# Designing a minibinder against regulator of G-protein signaling 9-binding protein-like, from Clupeocephala

Target: MNHWRQSVVEIQTRKRQVNECERAQAALSKVTACFQQMANFLGSNMDRSFLREELEETRTAAHKICSGLHRRLLSLLTEMEQGQEDKEQAERLWVIFLSSLENFQQDLQKVKVLRELFPLI

Starting binder: KMTKEEIIEFLLSQIKSFSTYMRSFLLFIIDFLEYEPGDSKEAKKYIKQFKDFLEKNNGDNEEEIALLEKLLKEI

All structures and outcomes here are model predictions, untested by experiment.

## Around target H63 and H70

Problem: The binder changes E to S at position 5, which has no steady target contact, and Y to F at position 46, which touches target H70 and hydrogen-bonds to R71. Is predicted binding better, worse or the same as the starting design's?

Solution: Far worse, with no reliable bound structure. Losing the hydroxyl may matter, but neither mutation is isolated.

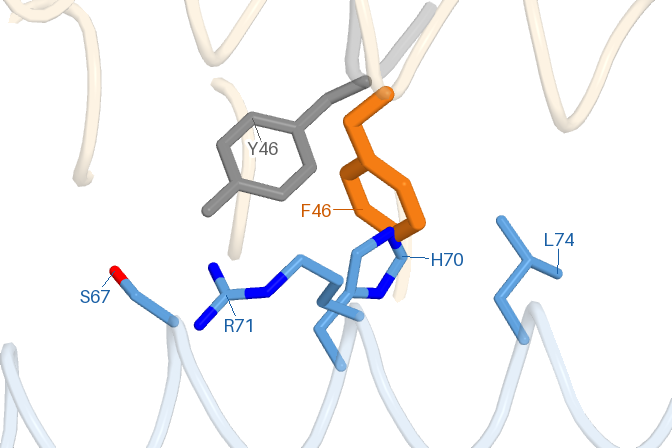
Y to F at position 46, overlaid on the earlier pose, with the old side chain gray, the new orange and target S67, H70, R71 and L74 blue. In every panel, a dashed line is a polar contact in that particular model; the discussion ignores those that don't recur across predictions.

Problem: The starting binder changes Y to L at position 46, beside target H70 and R71, and F to D at position 50, against target L74. How does predicted affinity compare?

Solution: It falls far short, and the model cannot place the binder confidently. A charge probably suits the nonpolar L74 poorly.

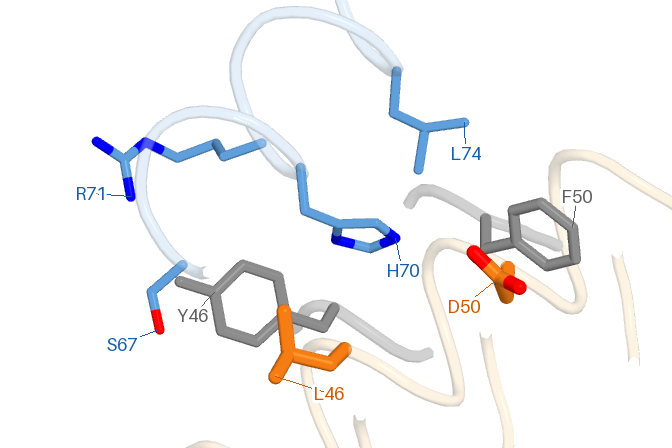
Y to L at position 46 and F to D at position 50, near target H70, R71 and L74.

Problem: The mutations are D to S at position 31, Y to F at position 35 and Q to E at position 49. The old residues hydrogen-bond to target H63, engage R59, T60 and H63, and touch L74, respectively. Is predicted affinity enhanced?

Solution: No, diminished. Binder F35 meets target R59 and L108, but S31 and E49 only graze the target. Contacts elsewhere with target W94 and H70 are lost, suggesting a shifted fit.

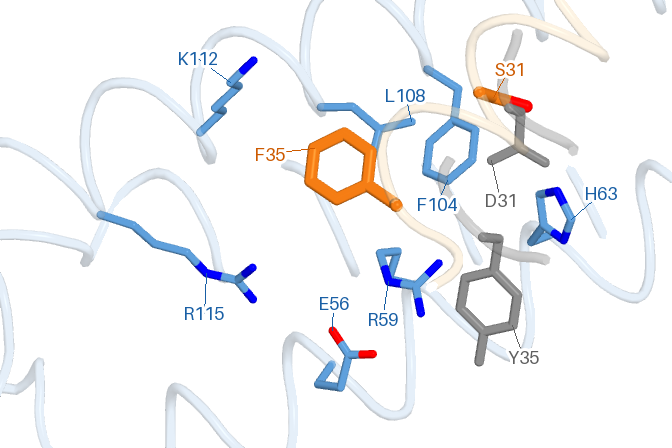
Y to F at position 35 and D to S at position 31, near target R59, H63 and L108.

Problem: The binder changes D to S at position 31 (bonded to target H63), Y to E at position 46 (at H70 and R71) and F to Y at position 50 (against L74). Does it gain or lose predicted affinity?

Solution: It gains, becoming the best design so far. Binder S31 hydrogen-bonds to target H63, backbone included, and touches F104. Binder E46 bonds to target S67, while Y50 covers H70 and L74. The ring at 50 may take over from the one removed at 46, though credit cannot be divided.

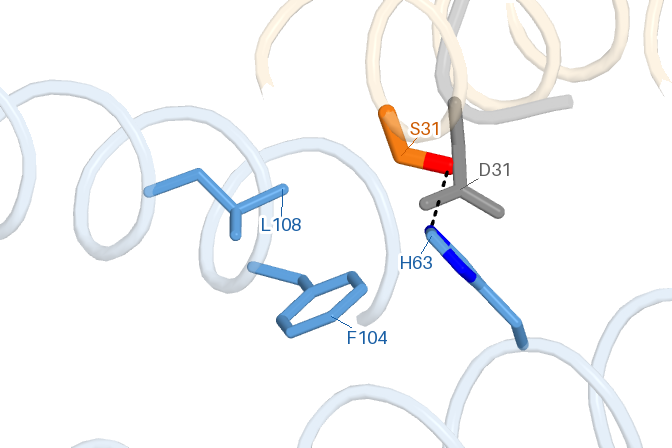
D to S at position 31, with target H63, F104 and L108.

## The central helix and its flanks

Problem: Building on S31, E46 and Y50, the binder changes L to A at position 27, against target L101, E102 and Q105, and I to K at position 30, which brushes Q105. Is predicted binding better, worse or unchanged?

Solution: Far worse, without a dependable pose. Alanine probably leaves a gap beside target L101, although the lysine may contribute.

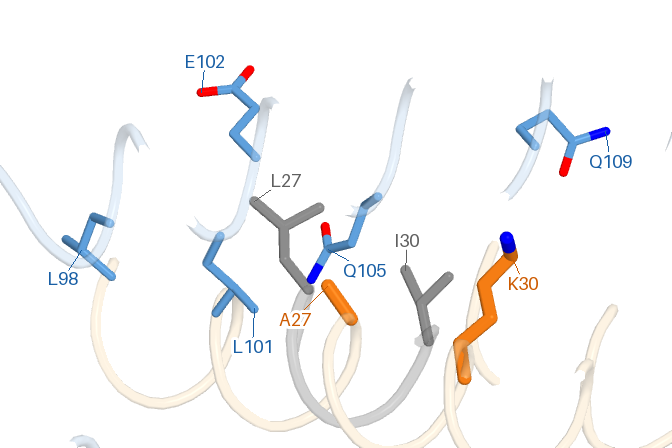
L to A at position 27 and I to K at position 30, near target L101, E102 and Q105.

Problem: The mutations are Y to F at position 35, now touching target R59 and hydrogen-bonding to R115, and Q to I at position 49, now grazing target R71. How does predicted affinity compare with the best design so far?

Solution: It matches closely, and neither mutation is kept. Binder F35 lies among target R59, L108, V111, K112 and R115, while I49 stays peripheral. Broader nonpolar contact may offset the lost bond.

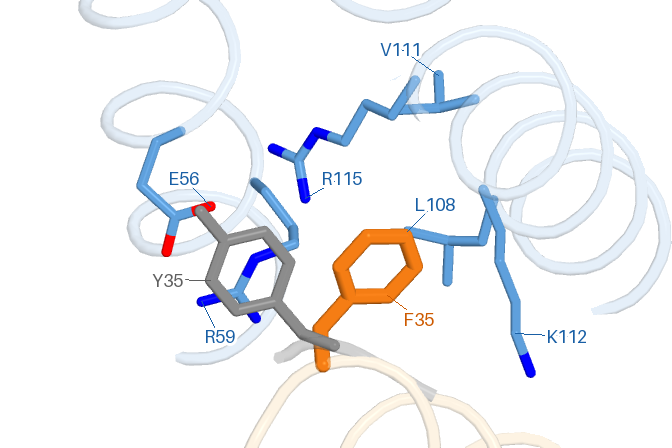
Y to F at position 35, with target R59, L108, V111, K112 and R115.

Problem: The binder changes S to H at position 31, where serine bonds to target H63 and touches F104. Is affinity predicted to rise?

Solution: No, it falls. Histidine hydrogen-bonds to target R59 and H63, but the backbone bond disappears, as do binder F28's contact with target L101 and E46's bond to target S67. The larger ring may push its neighbors out of place.

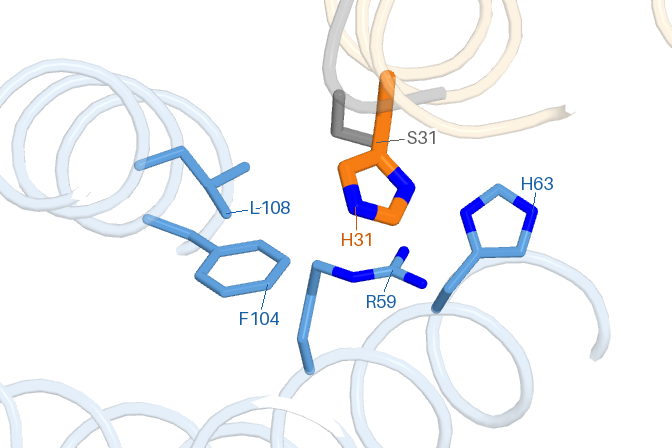
S to H at position 31, with target R59, H63, F104 and L108.

Problem: The candidate has F to Y at position 28 (against target C66, S67 and L101), F to L at position 53 (against L74) and N to L at position 57 (grazing T78). Is affinity expected to be gained or lost?

Solution: Much is lost, and no convincing complex forms. A hydroxyl at 28 may be hard to bury, but the other mutations cloud the cause.

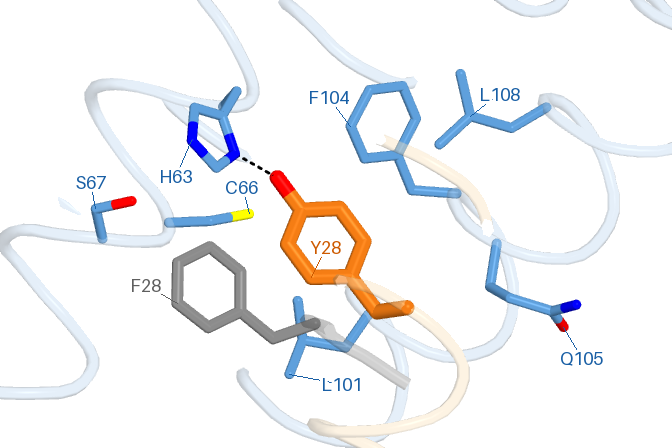
F to Y at position 28, near target C66, S67 and L101.

Problem: The binder changes S to G at position 24, nestled against target W94, F97 and L98. Is modelled binding better, worse or the same?

Solution: Far worse. Glycine only skims target W94, L98 and L101. It probably leaves a cavity and loosens the binder's second helix.

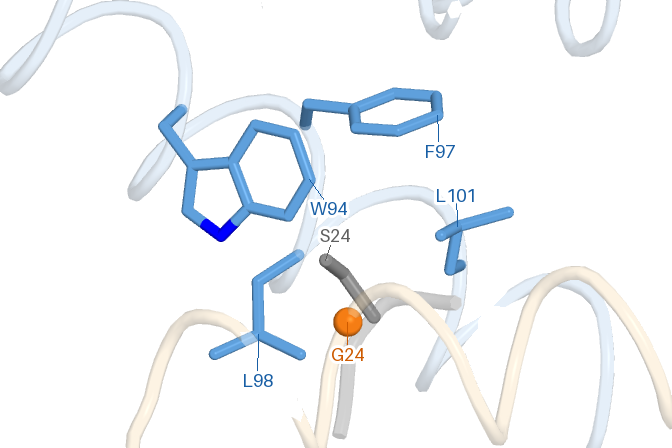
S to G at position 24, with target W94, F97, L98 and L101.

## The loop near target R59 and L108

Problem: The mutations are Y to F at position 35, at target R59 and R115, and L to F at position 67, which has no steady target contact. How does predicted affinity compare?

Solution: It falls short. Binder F35 reaches only target R59 and L108, and S31 loses target F104. Binder F67 remains off the interface, so any effect it has is presumably indirect.

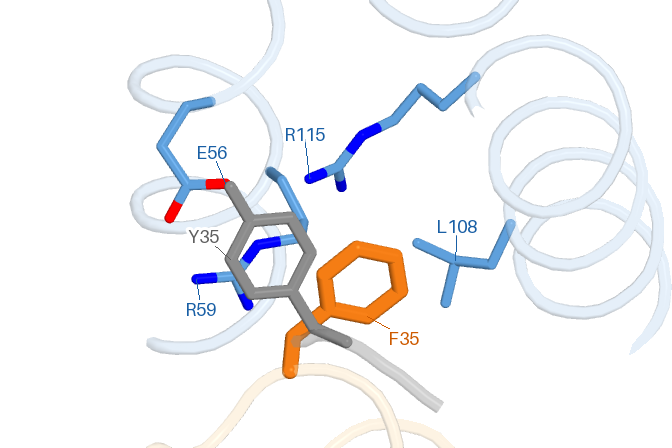
Y to F at position 35, with target R59, L108 and R115.

Problem: The binder changes T to I at position 20, against target W94, V95 and L98, and Y to F at position 35, at target R59 and R115. Is predicted affinity enhanced?

Solution: Yes, and both mutations carry forward. Binder I20 meets target W94 and L98, while F35 meets R59, L108, V111 and R115. Isoleucine plausibly suits its nonpolar patch, and F35 brought no gain with earlier partners, but neither is tested alone.

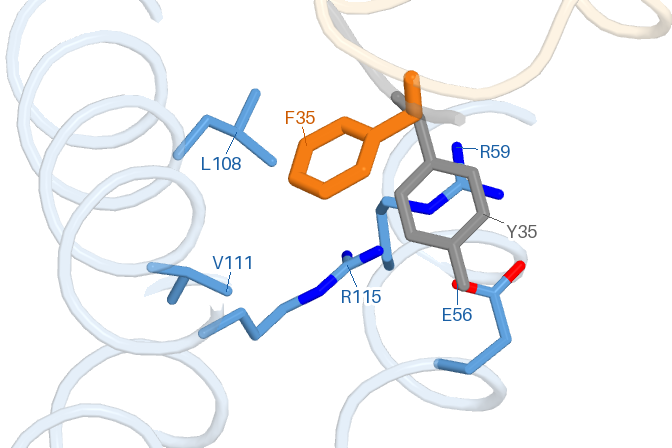
Y to F at position 35, with target R59, L108, V111 and R115.

Problem: The binder changes E to F at position 34, where glutamate hydrogen-bonds to target Q105. Does it gain or lose predicted affinity?

Solution: It gains, becoming the best design so far. The ring rests against target Q105, L108, Q109 and K112. Covering leucine and the carbon stems of polar side chains apparently outweighs the hydrogen bond.

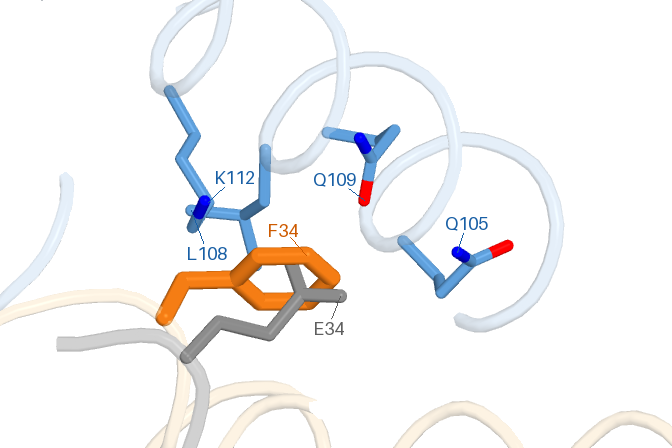
E to F at position 34, with target Q105, L108, Q109 and K112.

Problem: The mutations are Y to V at position 21, against target L77 and W94, and F to E at position 35, which spans target R59, L108, V111, K112 and R115. Is predicted binding better, worse or the same?

Solution: Worse. Binder V21 loses target L77. Binder E35 forms a salt bridge with target R115 but gives up L108 and V111 and approaches the like-charged E56. Both mutations shed nonpolar contact, a likely cost.

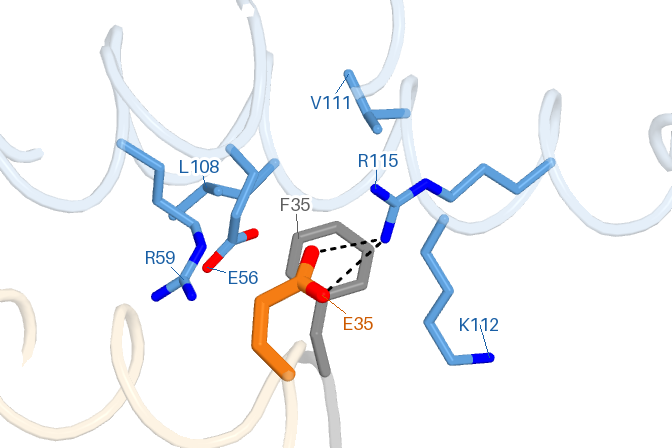
F to E at position 35, with target E56, R59, L108, V111 and R115.

Problem: The binder changes E to K at position 5 (now salt-bridged to target K112), F to L at position 32 (against H63) and F to E at position 34 (covering Q105, L108, Q109 and K112). How does predicted affinity compare?

Solution: It falls short. Binder K5 loses steady contact, L32 still touches target H63, and E34 only bonds to target Q109. Undoing the favorable mutation at 34 probably explains part of the decline.

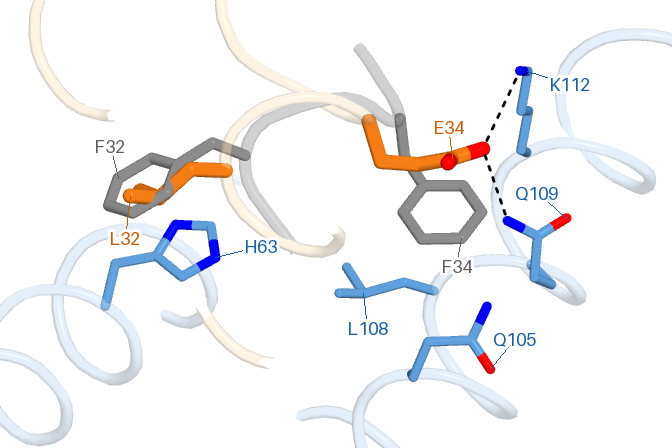
F to E at position 34 and F to L at position 32, with target H63, L108, Q109 and K112.

## Along target S67, H70 and L98

Problem: The candidate has R to L at position 23 (against target L98), I to V at position 30 (brushing Q105) and E to D at position 46 (bonded to S67). Is predicted affinity enhanced?

Solution: No, greatly diminished. Binder L23 and V30 keep similar contacts, but D46 loses target S67, perhaps being too short, and S31 loses its backbone bond to target H63. These changes do not fully explain so large a drop.

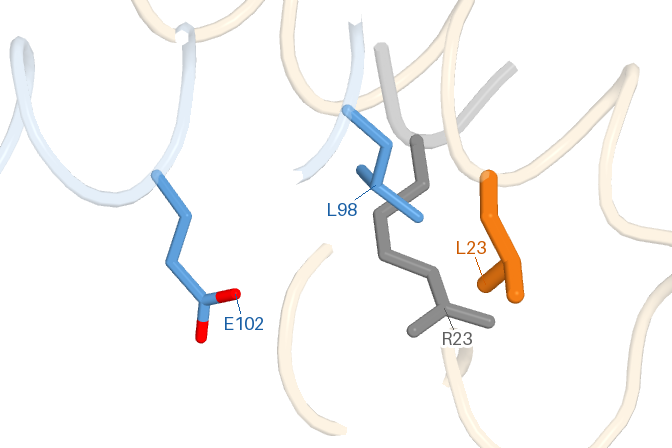
R to L at position 23, with target L98 and E102.

Problem: The mutations are S to H at position 24 (against target W94 and F97), F to Y at position 28 (against H63, C66, S67 and L101) and I to N at position 30 (brushing Q105). Is predicted affinity gained or lost?

Solution: It drops sharply, leaving no trustworthy pose. Histidine may crowd the snug site at 24, and tyrosine at 28 again accompanies a collapse, but none is isolated.

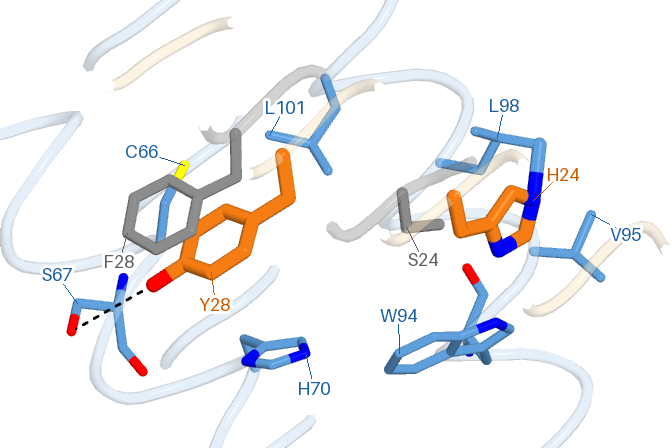
F to Y at position 28 and S to H at position 24, near target C66, S67, W94 and L101.

Problem: The binder changes E to Y at position 5, salt-bridged to target K112, and F to T at position 25, against target H70. Is predicted binding better, worse or the same?

Solution: About the same, so neither is kept. Binder Y5 still touches target K112, and T25 touches and hydrogen-bonds to target H70. Both positions seem tolerant.

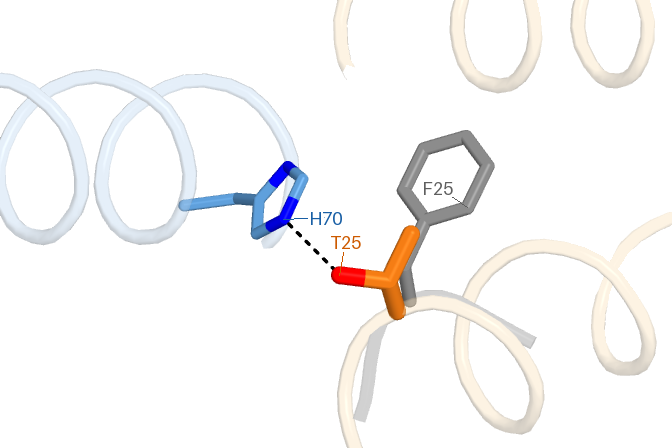
F to T at position 25, with target H70.

## What the target favors

The overall best carries I20, S31, F34, F35, E46 and Y50. It is predicted to bind far better than the starting design, with a confidently modelled interface.

Final binder: KMTKEEIIEFLLSQIKSFSIYMRSFLLFIISFLFFEPGDSKEAKKEIKQYKDFLEKNNGDNEEEIALLEKLLKEI

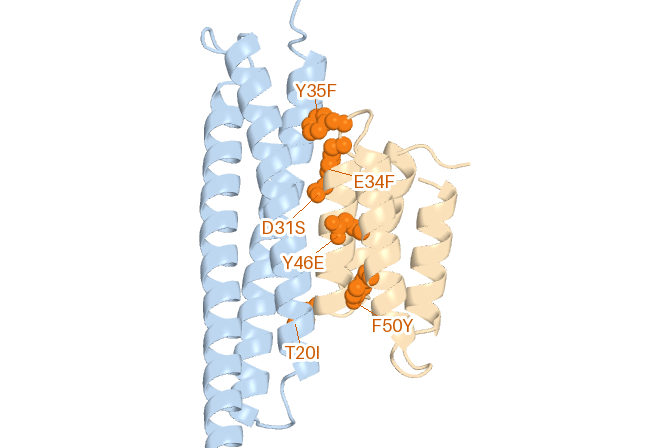
The final complex, with the target pale blue, the binder pale orange and side chains that differ from the start as orange spheres.

The predictions favor a central helix with nonpolar or aromatic residues at binder positions 20, 21, 27 and 28, facing target L77, W94, L98 and L101. Small serines suit position 24, against target W94, and position 31, at target H63. In the loop, they favor phenylalanines at 34 and 35 around target L108, with the clearest evidence for 34. On the third helix, glutamate at 46 reaches target S67, while rings at 50 and 53 cover target L74.

The predictions disfavor glycine at 24 and histidine at 31. Less certainly, since these came with other mutations, they argue against shrinking 21 or 27, replacing I30, adding a hydroxyl at 28, or placing acidic residues at 35 or 50.